Editing a nanobody against a SnoaL-like domain-containing protein

The target was a SnoaL-like domain-containing protein: MSERDKAWQPEDLTRLFVERVNARDAEGIAALYEPDAVMAYPPGSVTVGREAIHAFWAKVLPQLPPFEQEAPLPTLASGDIALTSTPPKDGAGARAQVVRRQPDGSWLRLIDQPEFTTPPA

The starting nanobody, numbered sequentially like the target, was: EVQVVESGGGLVQPGGSLRLSCAASGFNGLFDITYVAWYRQAPGNQHERVAIISPLGSTEYRDSVKGRFTISRDNAKNTGYLQMNSLKSEDTAVYYCATWIALRGGPNEEYAYWGQGTQVTVSS

The predicted pose of the binder on its target:
Amino acid sequence: MSERDKAWQPEDLTRLFVERVNARDAEGIAALYEPDAVMAYPPGSVTVGREAIHAFWAKVLPQLPPFEQEAPLPTLASGDIALTSTPPKDGAGARAQVVRRQPDGSWLRLIDQPEFTTPPA
Amino acid sequence: EVQVVESGGGLVQPGGSLRLSCAASGFNGLFDITYVAWYRQAPGNQHERVAIISPLGSTEYRDSVKGRFTISRDNAKNTGYLQMNSLKSEDTAVYYCATWIALRGGPNEEYAYWGQGTQVTVSS
Repeated sequence: MSERDKAWQPEDLTRLFVERVNARDAEGIAALYEPDAVMAYPPGSVTVGREAIHAFWAKVLPQLPPFEQEAPLPTLASGDIALTSTPPKDGAGARAQVVRRQPDGSWLRLIDQPEFTTPPA
Repeated sequence: EVQVVESGGGLVQPGGSLRLSCAASGFNGLFDITYVAWYRQAPGNQHERVAIISPLGSTEYRDSVKGRFTISRDNAKNTGYLQMNSLKSEDTAVYYCATWIALRGGPNEEYAYWGQGTQVTVSS
């Protein structure tokens, strides 16, 4: 049994996400989200809750290439809430997450927009 | 393992029509969250994207085929299609289907699953 690193700053969530995708660790990815977190993915849908987010990533990870680490934009924080974001790159839209400081001082995602896109009509 | 197989190519006169099919297997229920794209390559030319359809059905076309080609998908059959109407000699090429999971990360075609290609020949 391994013990996973926690996100001690909001930006750690972005780094840990990529590390856990590359490790194919669906449980570890889901652990970056609050129990009732909302992820705006797959396209046109919303995945609600850590359990559903876990099931989603367990399903897709075997078919994904390795991800590269991202250089997030500066975090915007107000108290225990922060916005993390990644700029648009290579035709892909920006990403953004609302993240929240936990009682133990670590951070988790509560809202995740993995890519801003314009869906068709 | 994911496999992609094109079919429907052939020899046709100018002004004619063909319908290409892109049968995908091995996505394990994930085909409905893929992009499907058709590319073509004529001898001596670079590989070029002709049409693309998103998981939600949004489409884009190369300017030279707009109004003549229609990309579509049938997620229940794990199949994409390219309807090619009003064919011209300049459309002669090997046509390739590419599919990939719609997730962010780098150039998408770099991680695509490709078929073997199907020849389209438009002869005058």

All structures and outcomes described here are a model's predictions, plausible but not checked by experiment.

The first design carried the binder edits I33M, V36I and G106Y and, by the model, was about as likely to bind as the start, which remained the running best. In CDR1, M33 kept isoleucine's contacts with target P42 and F56 and also reached V60, while position 36 stayed off the interface. In CDR3, G106 had grazed target D90, whereas Y106 lay against P65. The added packing brought no net gain.

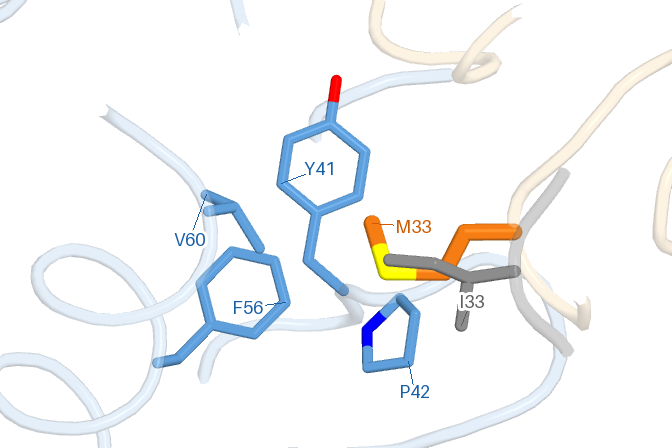
I33M beside target Y41, P42, F56 and V60, with the old side chain gray, the new one orange and target residues blue. Each close-up shows one of several predicted models, with close polar atoms joined by dashes; the text counts only contacts that most of the models share.

The edits I33V, R104H and G106K were predicted to impair binding. I33 had rested on target P42 and F56, and R104 in CDR3 on target A92 and R95. Shorter side chains may have loosened both patches, but the model could not place this design reliably.

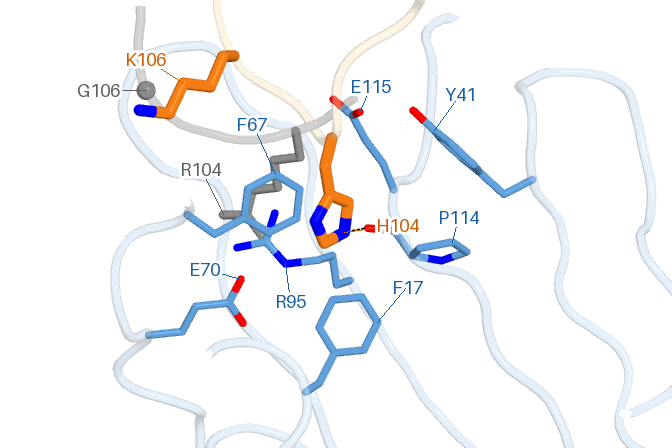
R104H and G106K with target F67, E70, R95 and E115.

With P55F in CDR2 and Y113L in CDR3, the nanobody was less likely to bind, by the model. The original residues had only brushed target P43 and Q63, respectively, and no dependable complex emerged, so the contacts did not explain the loss.

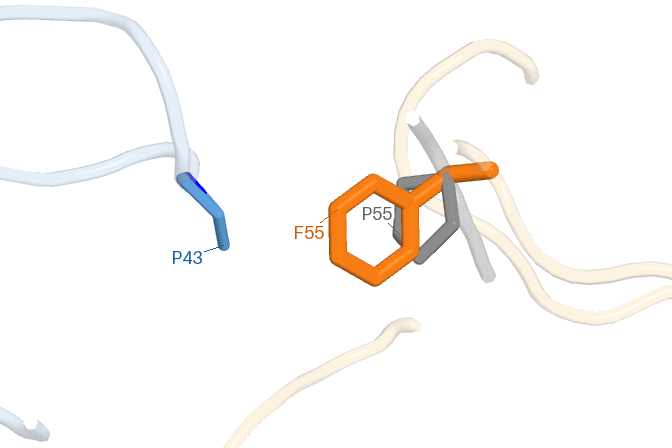
P55F beside target P43.

Pairing L30Y with S58A was predicted to impair binding. L30 in CDR1 had lain against K59, V60 and Q63 on a target helix, while S58 in CDR2 scarcely met target P120. Tyrosine may have been too bulky for the helical surface, although its placement was uncertain.

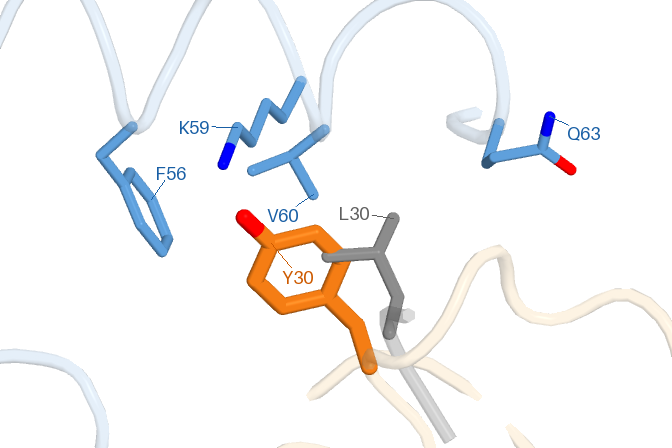
L30Y with target F56, K59, V60 and Q63.

The CDR1 edits G26E, F27Y and L30I left predicted binding about the same and were not kept. I30 preserved leucine's contacts with the target helix, and position 26 remained marginal. The backbone hydrogen bond from position 27 to target Q63 disappeared, perhaps offset by new packing of binder I101 on that glutamine.

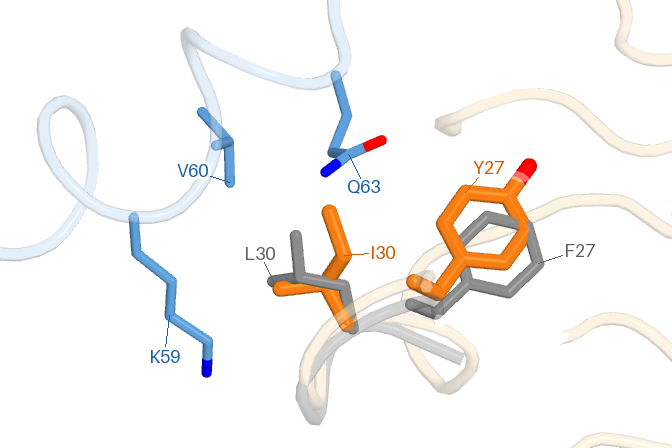
L30I and F27Y with target K59, V60 and Q63.

By the model, a design with L56Y, S58F and R104D was less likely to bind. L56 in CDR2 had sat on the target loop at P43 and G44, where larger rings may have fitted poorly. Aspartate removed the like-charge pairing of binder R104 with target R95, yet the combination yielded no trustworthy arrangement.

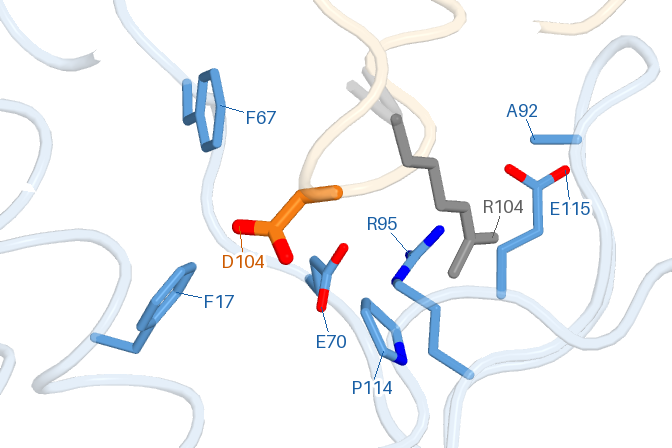
R104D with target E70, A92, R95 and E115.

Together, L103S and R104K were predicted to impair binding. L103 in CDR3 had nestled among target Y41, W57, V60 and L64. The new geometry was unresolved, but a small, polar serine would probably leave that hydrophobic pocket unfilled. Lysine kept the charge at 104, though its different shape may also have mattered.

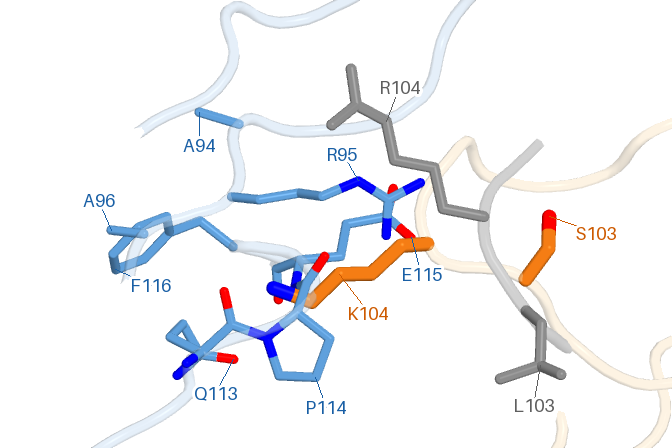
R104K and L103S laid onto the earlier design's pose, with target R95, P114 and E115.

The combination of D32H, I101D and R104T made binding far less likely, by the model. Binder D32 had made no stable contact, whereas I101 in CDR3 had leaned on target L64. A carboxylate beside that leucine was a plausible cost, but without a reliable structure the edits could not be weighed separately.

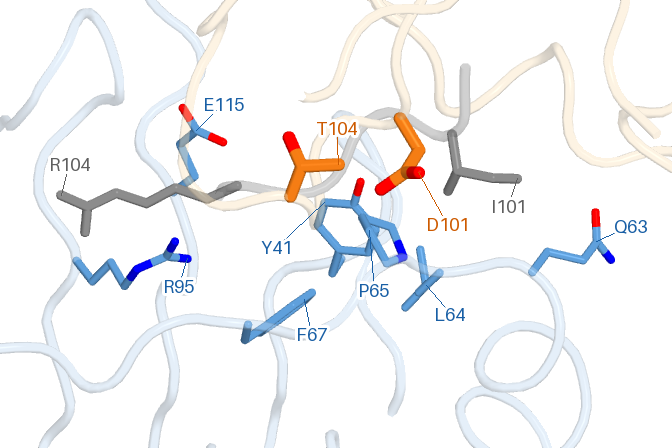
R104T and I101D with target Q63, L64, P65 and R95.

Predicted binding was essentially unchanged by L30V, G57E and L103F, so the start remained the running best. F103 lay against target Y41, W57, F67 and P114 and formed a backbone hydrogen bond to Y41, suggesting that the pocket could take a ring. The shorter V30 reached only target K59, and E57 lost glycine's faint contact with target P120.

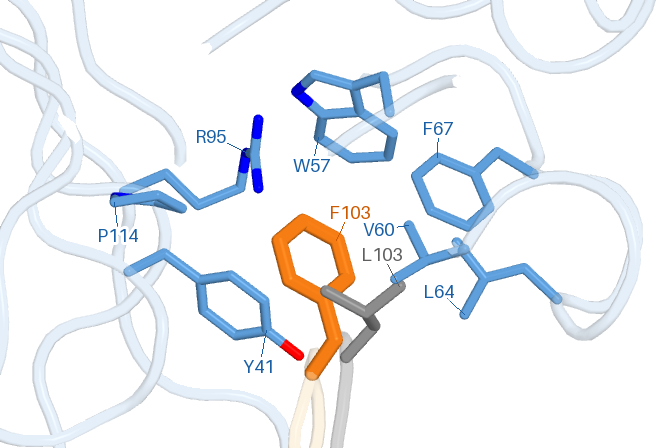
L103F among target Y41, W57, F67 and P114.

A design bearing G29M, R104Q and G105D was predicted to impair binding. G29 had only skimmed target K59, and G105 had no lasting partner. The model found no convincing complex, possibly because the loops needed glycine's flexibility or missed arginine's packing on target A92 and R95.

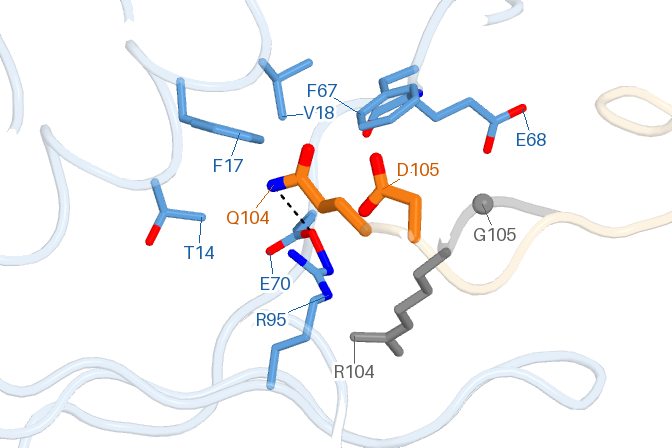
R104Q and G105D with target F67, E68, E70 and R95.

With L30D and L103R, the nanobody was far less likely to bind, by the model. Both leucines had touched target V60, and L103 had also met the aromatic Y41 and W57. Charged groups are costly to strip of water against such a surface, which may explain why no clear binding mode appeared.

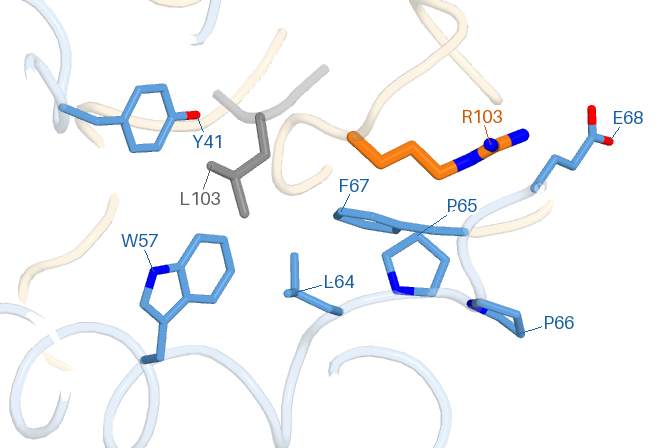
L103R with target Y41, W57, L64 and F67.

The edits D32H, R104P and G106Y were predicted to improve binding, and this design became the running best. P104 removed the positive charge near target R95, hydrogen-bonded to that residue through the backbone, and packed against target Y41 and P114. Y106 lay on target F67 and bonded to the backbone of E68. Binder L103 exchanged target Y41 and W57 for P65, while H32 made no stable contact. The new CDR3 contacts probably contributed, although G106Y had earlier brought no net gain in other company.

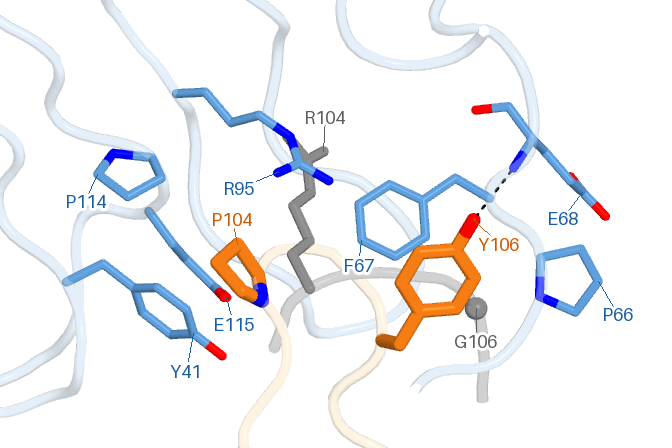
R104P and G106Y with target Y41, F67, E68, R95 and P114.

Adding P104R and P107N left the design about as likely to bind as the running best, by the model, and neither was retained. In a shifted pose, R104 formed a salt bridge with target E70 but again lay near the positive R95, and binder L103 regained target Y41 and W57. Against this, N107 lost proline's packing on target G91 and A92, and Y106 lost its bond to target E68.

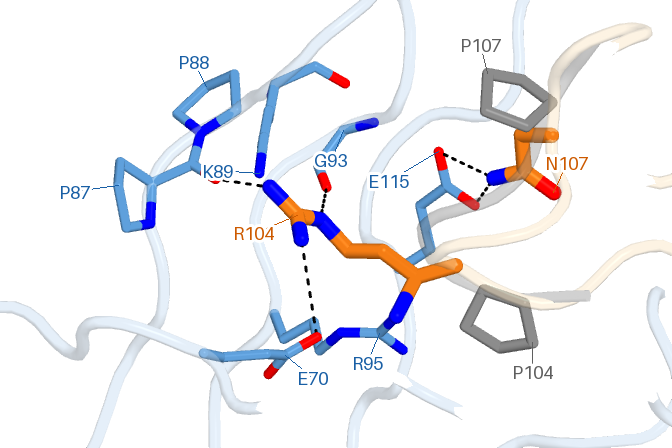
P104R and P107N with target E70, G93, R95 and E115.

In combination, L30D, L56F and G105A were predicted to impair binding severely. L30 had covered target K59 and V60, L56 had met target P43 and G44, and the G105 backbone had bonded to target E115. No reliable structure showed which loss mattered, though aspartate again replaced a leucine on a nonpolar patch.

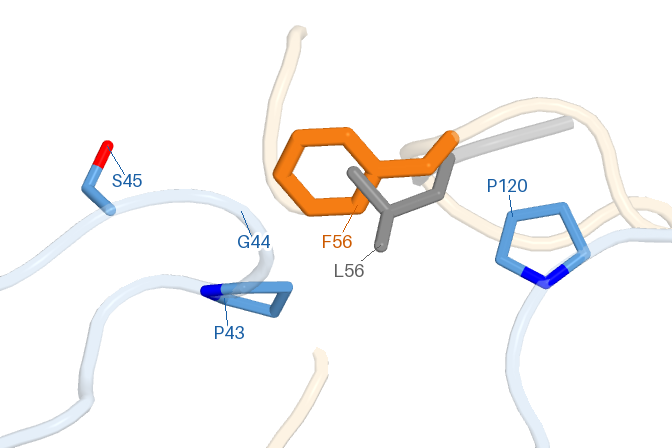
L56F laid onto the earlier design's pose, with target P43, G44, S45 and P120.

By the model, F27Y, L30D and A102I left the nanobody far less likely to bind. F27 had been only lightly in touch with target Q63, but the A102 backbone had bonded to target Y41, an arrangement that isoleucine might crowd. The new placement was uncertain. Every design containing L30D fared very poorly, which cast suspicion on that edit without isolating it.

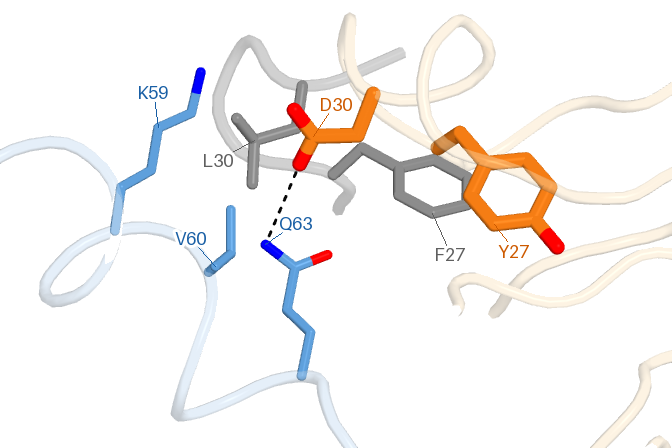
L30D and F27Y with target K59, V60 and Q63.

The pair I33M and L103I was predicted to improve binding and was carried into the running best. Where I33 had touched target P42 and P43, the longer M33 reached Y41, P42 and F56. I103 kept leucine's partners, target L64, P65 and F67, while binder P104 lost its backbone bond to target R95. Flexible methionine suits aromatic neighbours, but I33M had also appeared in a design with no gain, so any benefit probably depended on its surroundings.

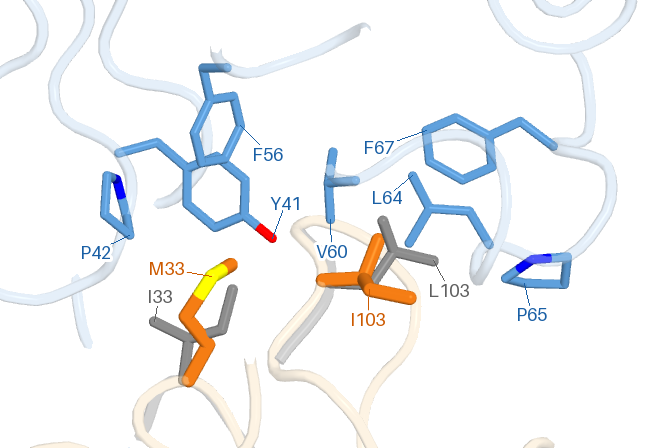
L103I and I33M with target Y41, P42, F56, L64 and F67.

Binding became far less likely, by the model, with G105N, Y106R and Y111R. Y106 had engaged target F67 and the E68 backbone, Y111 had rested on target P65, and G105 had made only glancing contacts. The model could not settle on a complex, plausibly because charged side chains had replaced rings suited to this largely nonpolar loop.

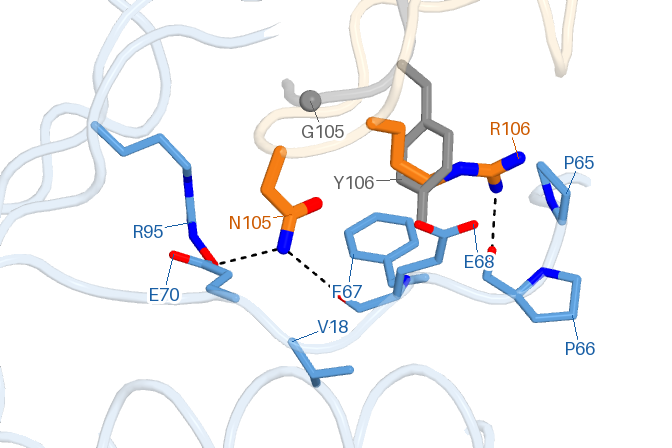
Y106R and G105N with target P65, F67, E68 and R95.

A design with Y35K, P104R and P107S was more likely to bind, by the model, and became the running best. K35 in CDR1 gave up tyrosine's contact with target P120, and S107 gave up proline's with target G91 and A92. The pose shifted, and R104, in place of proline's packing on target Y41 and P114, lay along T86, A92, R95 and E115. It made backbone hydrogen bonds to target Y41 and R95 and also bonded to the backbones of P87 and G93, perhaps outweighing the like charge of R95. Binder I103 gained target Y41 and F56 but left P65, M33 traded target Y41 for V60, and A102 lost its bond to target Y41. Since P104R had brought no gain alongside P107N, the other edits probably mattered too.

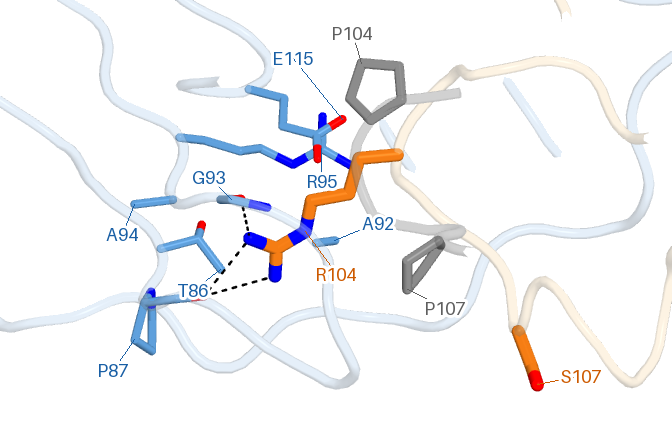
P104R and P107S with target T86, P87, A92, G93, R95 and E115.

This design was the best overall, differing from the start by D32H, I33M, Y35K, L103I, G106Y and P107S. By the model it was far more likely to bind than the start, although confidence in its interface was only moderate. Its sequence was: EVQVVESGGGLVQPGGSLRLSCAASGFNGLFHMTKVAWYRQAPGNQHERVAIISPLGSTEYRDSVKGRFTISRDNAKNTGYLQMNSLKSEDTAVYYCATWIAIRGYSNEEYAYWGQGTQVTVSS

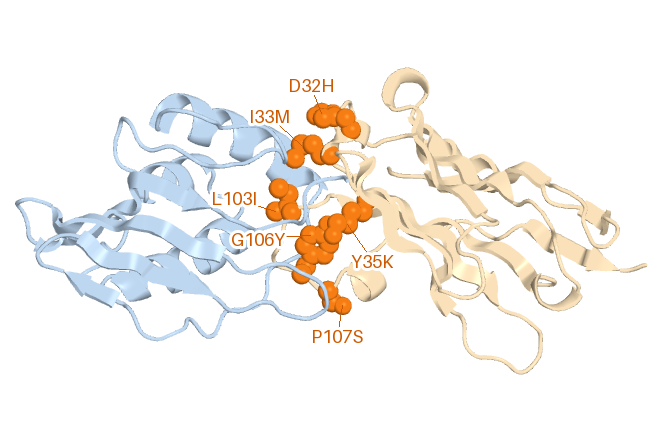
The final complex, with the target pale blue, the binder pale orange and side chains that differ from the start as orange spheres.

The predictions favored a binder that covered the target's nonpolar surface around Y41, F56, W57, V60, L64 and F67. At its center was a hydrophobic residue at binder position 103, where leucine, phenylalanine and isoleucine were all accommodated. Around it lay an aliphatic residue at 30, methionine at 33 and isoleucine at 101, with leucine at 56 against target P43 and G44. Tyrosines at 106 and 111 covered the target loop from L64 to F67. Position 104 suited either proline or an arginine able to hydrogen-bond to the target backbone, depending on the pose.

The predictions disfavored designs that put charge at binder positions 30, 101, 103, 106 or 111, serine at 103, aromatic rings at 30, 55 or 56, or larger residues in place of G105. Because edits always came in groups, these preferences were inferred from combinations, and an edit that accompanied a gain in one setting sometimes brought none in another.